# Substitutions in a minibinder against putative ripening-related protein 6

The target is putative ripening-related protein 6 from Cryptomeria japonica.

Target sequence: MMMTMCTSASERRGRLTVNSFEKGGDGGGPSACDGHFHSNKEHWVALPPPTFHHNSNCFRKVKISARGKSTVATVIDECAKPCKDDIVDASESVWKALGVHPGSNDFGLMPITWHFIS

Starting minibinder sequence: QLELALKKMEKLMKKSGFKDKQMKKRFKKFKRMAKKFDKGDKGDEDYDEYDILFLMQKFLRYYQRKYQ

Modelled complex:
Amino acid sequence: MMMTMCTSASERRGRLTVNSFEKGGDGGGPSACDGHFHSNKEHWVALPPPTFHHNSNCFRKVKISARGKSTVATVIDECAKPCKDDIVDASESVWKALGVHPGSNDFGLMPITWHFIS
Amino acid sequence: QLELALKKMEKLMKKSGFKDKQMKKRFKKFKRMAKKFDKGDKGDEDYDEYDILFLMQKFLRYYQRKYQ
């Protein structure tokens, strides 16, 4: 009983990619959630269609874990095809919070675990 | 398709006069990812050609706007 409560049943395996949520960045148009562009200095993610679920998960918080570190980000956009189903497409600030700097070999694609927290 | 995308990136780097440090870093990263894919040591990273192309398309859209 208690050991089961220490294990997250909702933990997901995925891969973290990098996206710009700013106007003129590499992420395309404005957020599918609110129609605005957002600063890459804030913790944002875009989720592929199965986990974005037709905007129903907009503004929910996710906890992302990699390399012994964790951070929290907000779902703000859809990562449409060709985005694969296991992708979490995150702002540069999320990468930095996980200890991965833009110049490192792992920046731009790495394995993670994650779950919704709100 | 991967080779075509890399050639487009190289052309953009030449237009910048090789002065954009961030562009150089991202180009080197995509070359490194493609090399790992060809070597078959991608098991730890779990990516394929389509994943690389997805990331490269984002890069190309941004820098084509900047250096057209």
């Amino acid at each position: 009983m208690m050991m089961t409560m220490c294990t997250s049943a909702s933990e997901r395996r995925g891969r973290l990619t990098v996206n710009s949520f700013e106007k003129g960045g590499d992420g395309g148009g404005p957020s599918a959630c609110d129609g605005h562009f957002h600063s890459n200095k804030e913790h944002w993610v875009a989720l592929p269609p199965p986990t974005f679920h037709h905007n129903s998960n907009c503004f929910r918080k996710v906890k992302i874990s990699a390399r012994g570190k964790s951070t929290v980000a907000t779902v703000i956009d859809e990562c449409a095809k060709p985005c694969k189903d296991d992708i979490v497409d995150a702002s540069e600030s999320v990468w930095k919070a996980l200890g991965v700097h833009p110049g490192s070999n792992d920046f731009g694609l790495m394995p993670i675990t994650w779950h919704f927290i709100s | 398709q991967l080779e075509l995308a890399l050639k487009k990136m190289e052309k953009l780097m030449k237009k910048s006069g090789f002065k954009d440090k961030q562009m150089k870093k991202r180009f080197k990263k995509f070359k490194r990812m493609a090399k790992k894919f060809d070597k078959g040591d991608k098991g730890d990273e779990d990516y394929d050609e389509y994943d690389i192309l997805f990331l490269m398309q984002k890069f190309l859209r941004y820098y084509q706007r900047k250096y057209q």

All structures and binding changes described here are computational predictions, not experimental observations.

## 1. Y50->D

The first variant carries Y50->D in binder helix 3. The starting design has no reliable placement on the target, so the tyrosine's contacts are unknown. The predicted effect is positive, and the substitution is kept. D50 lightly contacts target K84, suggesting that a negative charge suits this lysine's surroundings.

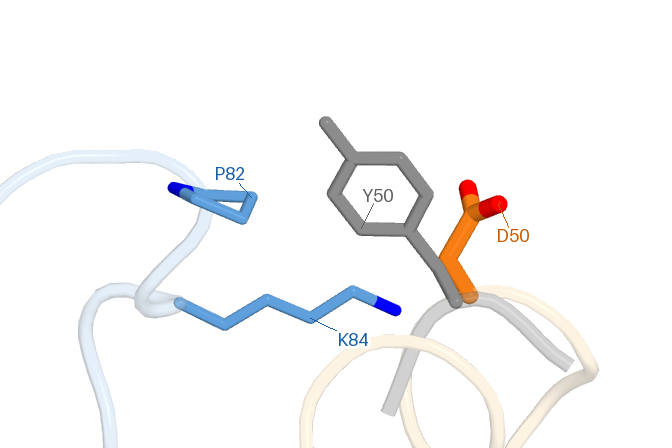
Y50->D near target P82 and K84, with the old side chain gray, the new one orange and target residues blue. These views use one predicted model apiece and draw its polar contacts as dashes; some don't hold up in repeat predictions, and the text doesn't count them.

## 2. F54->M

In helix 3, F54->M replaces a ring that rests against target T17, C79, P82 and C83. The modelled interaction gets weaker, so F54 stays. The variant cannot be placed with confidence, perhaps because flexible methionine covers this patch less well than a flat ring.

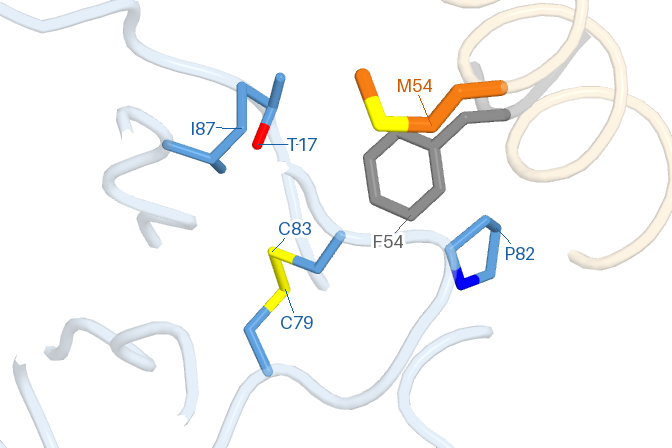
F54->M among target T17, C79, P82, C83 and I87.

## 3. L55->I, K58->E, F59->N and Y62->L

These four substitutions lie in helix 3. L55 touches target T17 and L109, Y62 lies against target G25 and D26, and F59 has no consistent partner. K58 hydrogen bonds to the target's V18 backbone and N19 and forms a salt bridge with its D89.

The combination is predicted to destabilize the complex greatly and is discarded. No dependable binding arrangement remains. Repulsion between E58 and target D89 is plausible, although its share cannot be separated from the other changes.

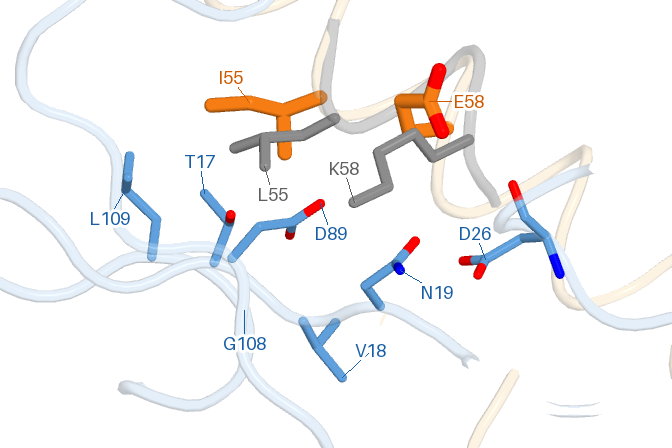
K58->E and L55->I, with target residues including T17, N19, D89 and L109.

## 4. F54->R

F54->R puts arginine where the helix 3 ring meets target T17, C79, P82 and C83. The predicted effect is negative, and the variant, whose placement is uncertain, is dropped. Since both a neutral and a charged flexible chain fall short, the ring's shape probably matters.

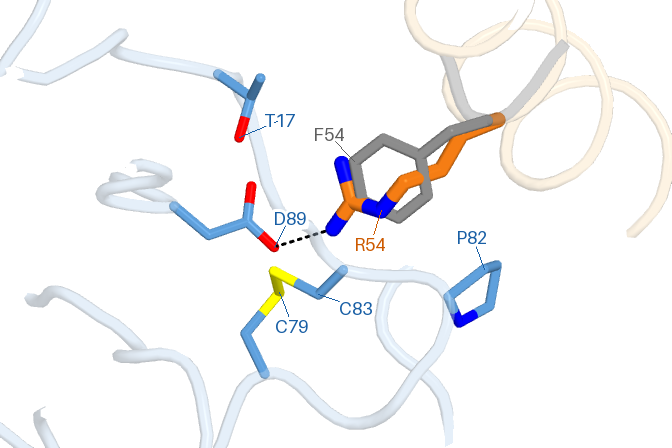
F54->R beside target T17, C79, P82, C83 and D89.

## 5. R26->K, R32->Q, Y47->T and K58->I

In helix 2, R26 grazes target V18 and F107, and R32 grazes target N105. Loop residue Y47 just reaches target R15 and L109, while K58 in helix 3 bonds to target V18, N19 and D89.

With all four replaced, the modelled interaction gets much weaker, and none is kept. The binder loses its defined position. Removing the charged amino group of K58 may be responsible, but this variant does not isolate it.

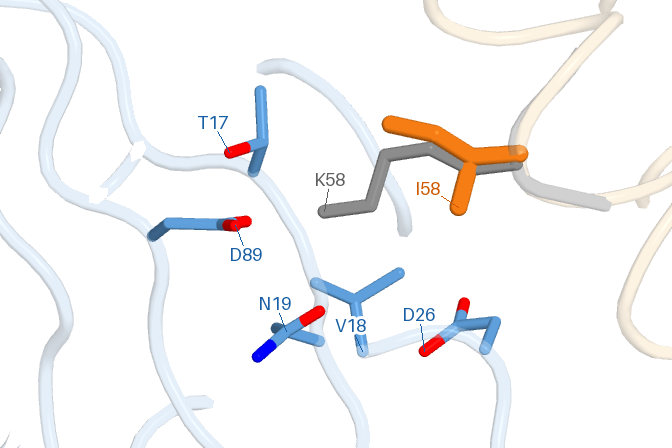
K58->I with target T17, V18, N19, D26 and D89.

## 6. R32->K, D48->M, L55->I and Y62->M

R32 in helix 2 brushes target N105, and loop residue D48 forms a salt bridge with target K84. In helix 3, L55 meets target T17 and L109, and Y62 meets target G25 and D26.

Together the substitutions are predicted to destabilize the complex, leaving the best design so far unchanged. The variant has no trustworthy placement. Methionine cannot preserve the salt bridge, though any of the four changes could contribute.

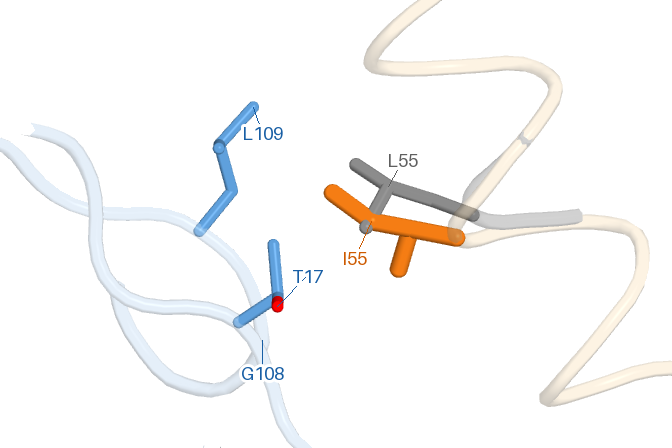
L55->I near target T17, G108 and L109.

## 7. D48->E

D48->E lengthens the loop side chain that pairs with target K84. The modelled interaction gets weaker, and D48 is retained. The binding geometry becomes uncertain despite the conserved charge, which suggests that the carboxylate's reach, or aspartate's influence on loop shape, matters.

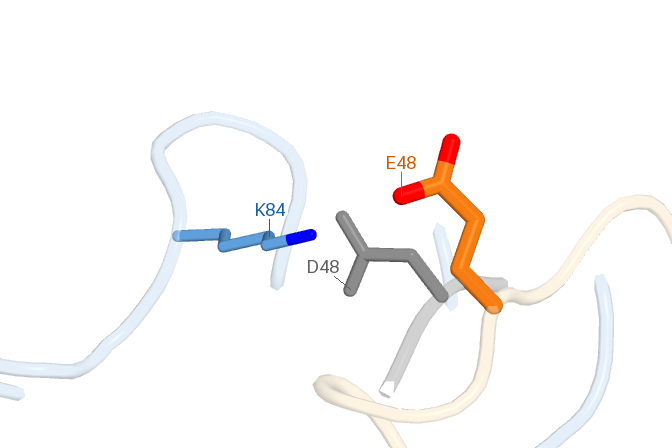
D48->E beside target K84.

## 8. K29->V

In helix 2, K29->V removes a lysine that hydrogen bonds to the backbone of target N105. This substitution is predicted to stabilize the complex and is carried forward. V29 sits against N105, while binder R26 gains packing with target V18 and binder K58 with target D26. A compact nonpolar side chain may let the helices settle closer.

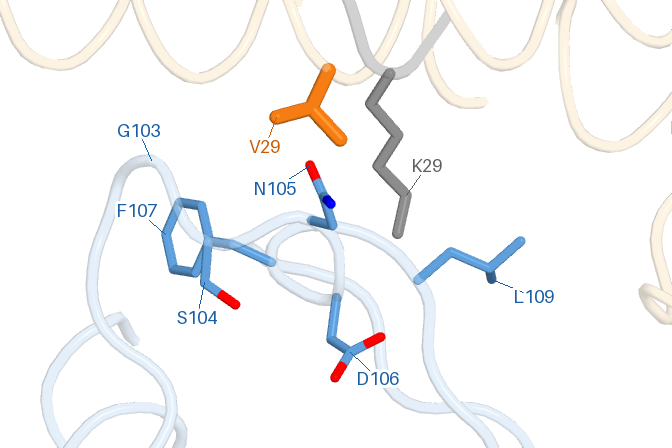
K29->V with target G103, S104, N105, D106, F107 and L109.

## 9. K24->I

K24->I alters a helix 2 residue with no lasting target contact. The predicted effect is negative, so lysine remains. Isoleucine also finds no partner, but binder F54 loses target C79, and binder R65 loses a hydrogen bond to the target's G25 backbone. Any effect is probably indirect.

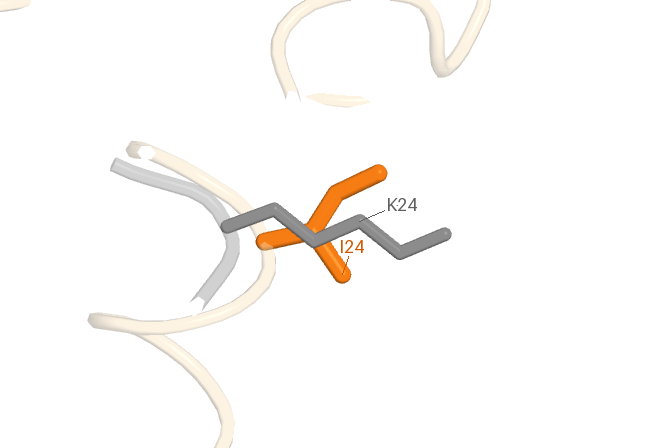
K24->I, with no target residue close enough to be drawn.

## 10. R26->K, K58->S and R61->V

R26 in helix 2 lies against target V18 and F107 and forms a salt bridge with target D26. In helix 3, K58 touches D26 and bonds to target V18, N19 and D89, while R61 hydrogen bonds to the D26 backbone.

The predicted effect is strongly negative, and the variant is set aside. It lacks a reliable placement, like both earlier variants that replace K58. This pattern implicates the lysine, although other substitutions accompany it each time.

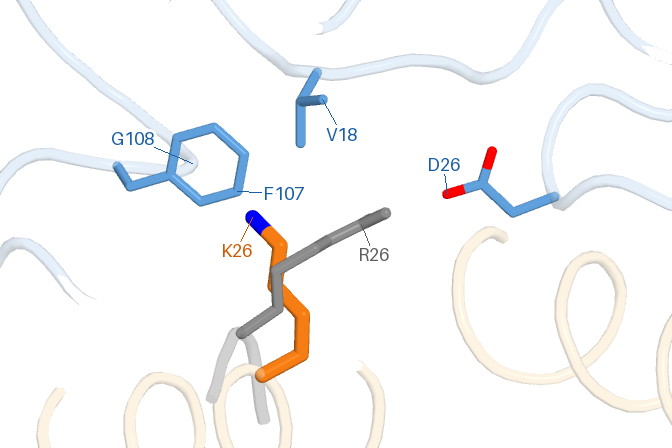
R26->K near target V18, D26, F107 and G108.

## 11. K25->A

K25->A shortens a helix 2 side chain resting on target P102. The modelled interaction is essentially unchanged, and the substitution is not adopted. A25 touches target P102 and F107. Binder K58 gains a salt bridge with target D26 and binder R65 reaches target G24, while binder L55 loses target T17. These shifts may offset one another.

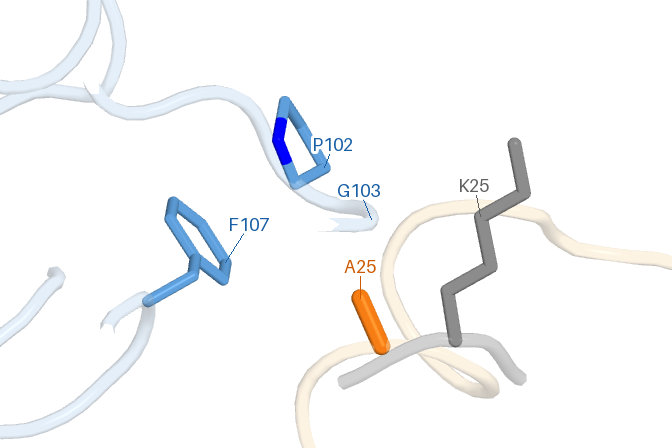
K25->A with target P102, G103 and F107.

## 12. Q57->E

Q57->E adds a negative charge to a helix 3 residue lying against target P82. The modelled interaction gets stronger, making this the best design so far.

E57 only grazes P82, so its own contacts do not explain the gain. Binder Q22 now touches target D26 and hydrogen bonds to its backbone and to target S20. This may outweigh the contacts that binder F54 and L55 lose with target C79 and T17, respectively.

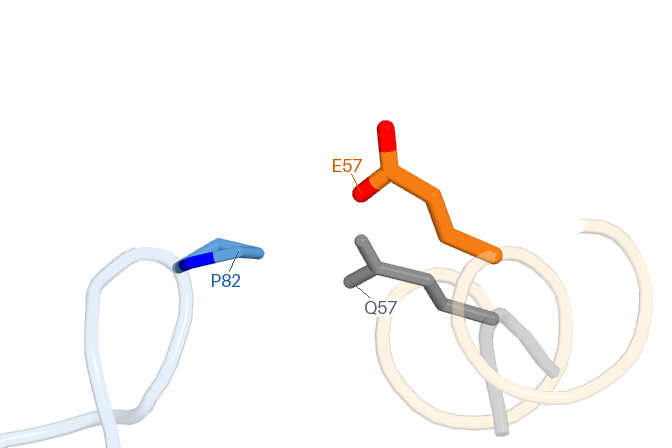
Q57->E beside target P82.

## 13. K25->A

K25->A is now made in a design where this helix 2 lysine touches target P102 and forms a salt bridge with target E92. It is predicted to destabilize the complex, and K25 stays.

A25 meets target P102 and F107, and binder Q22 trades target S20 and D26 for a hydrogen bond to E92. Binder K58 and R61 gain bonds to D26, but these apparently do not compensate for the lost salt bridge and Q22 contacts.

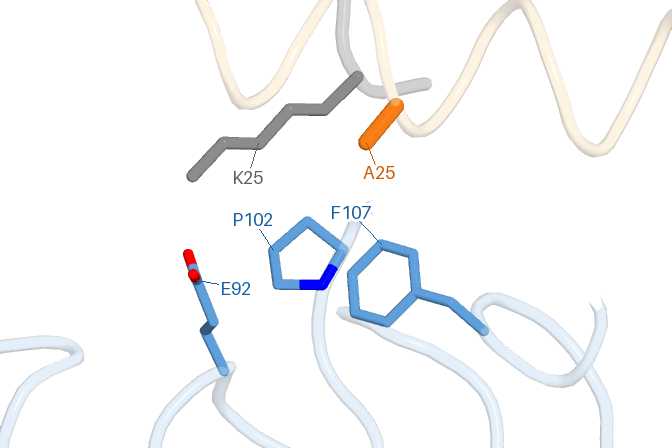
K25->A near target E92, P102 and F107.

## 14. Q22->L, D46->Y and Y47->P

Q22 in helix 2 hydrogen bonds to target S20 and the D26 backbone. In the binder's loop, the D46 backbone hydrogen bonds to target R15, and Y47 skims target R15 and L109. The predicted effect of the three substitutions is positive, and all are kept.

L22 rests on target G25, and P47 just reaches target L109. Y46 covers target L109, M110 and P111 and hydrogen bonds to the L109 backbone. Binder K36 gains bonds to target N105 and D106, and binder F54 gains packing with target T17. Added aromatic surface and a stiffer loop could both help.

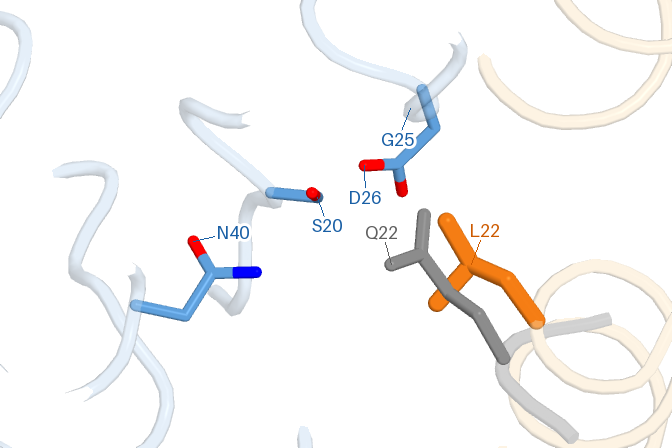
Q22->L with target S20, G25, D26 and N40.

## 15. P47->Y

P47->Y restores tyrosine at a loop position in faint contact with target L109. The modelled interaction gets far weaker, so proline is retained.

Y47 lies against L109, and binder L55 and Y62 gain contacts. However, binder K36 loses its bonds to target N105 and D106, and binder R26 loses packing with target D26. Proline's value in this design probably lies in shaping the loop.

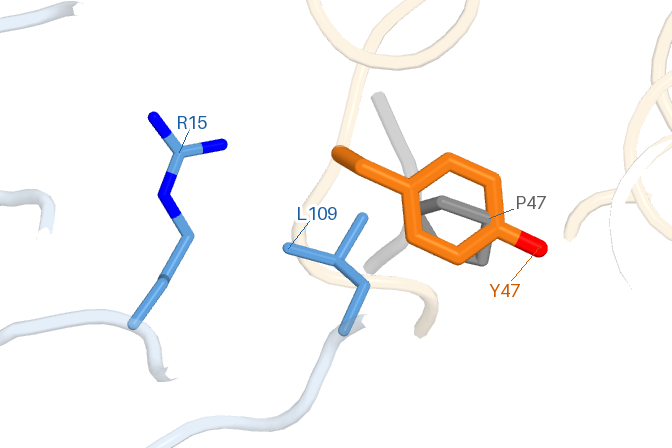
P47->Y beside target R15 and L109.

## 16. K8->L, M13->L, F27->Y and I52->L

K8 and M13 lie in helix 1, F27 in helix 2 and I52 in helix 3, and none consistently touches the target. The set is predicted to stabilize the complex and joins the best design so far.

The new residues also lack steady target partners, and binder R26 loses packing with target D26, so contacts do not explain the improvement. Better internal packing of the binder is one possibility.

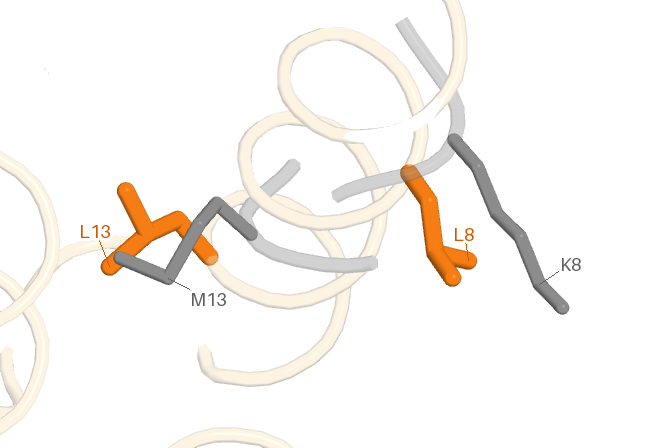
K8->L and M13->L, with no target residue near enough to be drawn.

## 17. K25->A

In this design, K25->A removes a helix 2 lysine whose contact is a salt bridge with target E92. The predicted effect is large and negative, and the variant is dropped.

A25 touches target F107. Binder R32 and F54 gain contacts, while binder M33, K36 and Y46 lose some. Across the three backgrounds, alanine is costly only where K25 pairs with E92, suggesting that the salt bridge gives this lysine its value.

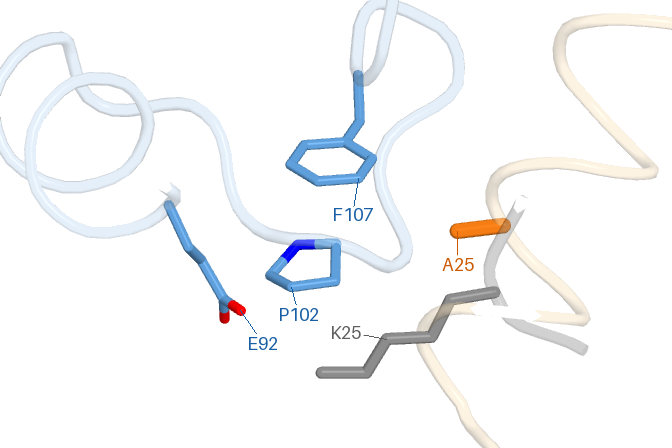
K25->A with target E92, P102 and F107.

## 18. V29->K

V29->K returns lysine to a helix 2 position now nestled against target F107 and G108. It is predicted to destabilize the complex severely, so valine stays. No credible placement remains, although earlier designs accommodate K29. The interface has probably come to depend on a compact, uncharged residue here.

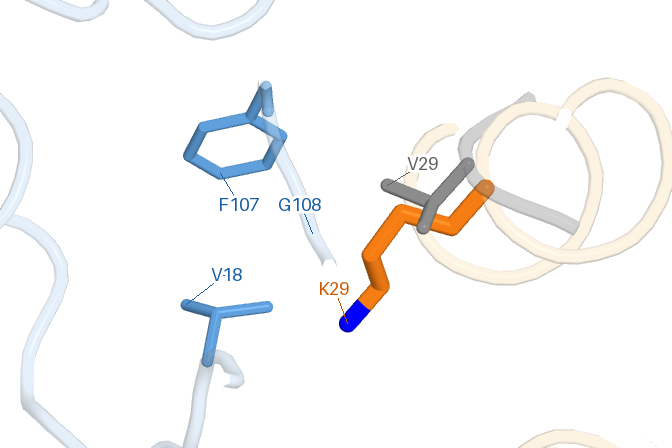
V29->K near target V18, F107 and G108.

## 19. K21->D

K21->D reverses the charge of a helix 2 residue without a regular target partner. The predicted effect is about neutral, and the substitution is not kept. D21 likewise makes no persistent contact, which may explain why its charge matters little.

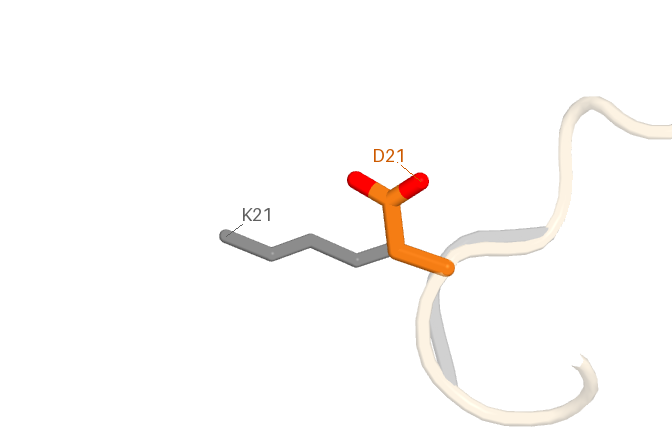
K21->D, with no target residue within drawing range.

## The best design and what the predictions favor

The best design overall is variant 16, whose modelled interaction is far stronger than that of the start and whose interface is confidently predicted. It carries K8->L, M13->L, Q22->L, F27->Y, K29->V, D46->Y, Y47->P, Y50->D, I52->L and Q57->E.

Final sequence: QLELALKLMEKLLKKSGFKDKLMKKRYKVFKRMAKKFDKGDKGDEYPDEDDLLFLMEKFLRYYQRKYQ

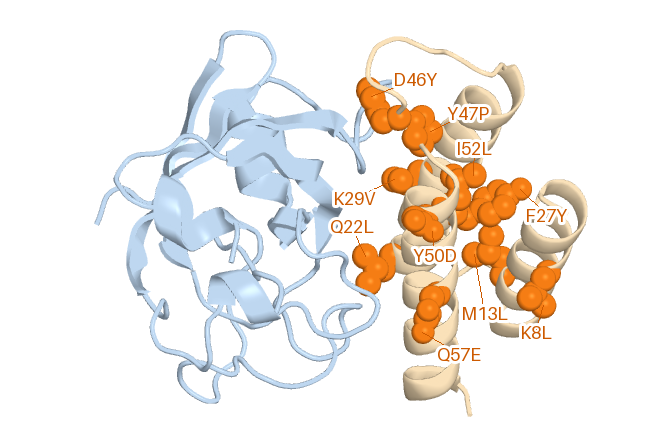
The whole final complex, with the target pale blue, the binder pale orange and side chains that differ from the start as orange spheres.

The predictions favor a binder that uses helices 2 and 3 and their connecting loop to complement the target's charges. Binder K25, R26, K36 and K58 pair with target E92, D26, D106 and D89, respectively. The target's basic residues favor acidic partners: binder D48 and D51 now pair with target R15, and binder D50 lies against target K84.

Alongside these charges, the predictions favor an aromatic ring at binder position 54 against target T17, P82, C83 and I87, and a compact nonpolar residue at 29 against target F107 and G108. In the binder's loop they favor proline at 47 and aspartate at 48. Tyrosine at 46 covers target M110 and P111, although its contribution is not isolated.

The changes to avoid, according to the predictions, are methionine or arginine at binder position 54, lysine at 29, isoleucine at 24, a longer side chain at 48, a return to tyrosine at 47, and removal of K25 once it pairs with target E92. Replacing K58 also appears unfavorable, though that evidence comes only from combined substitutions.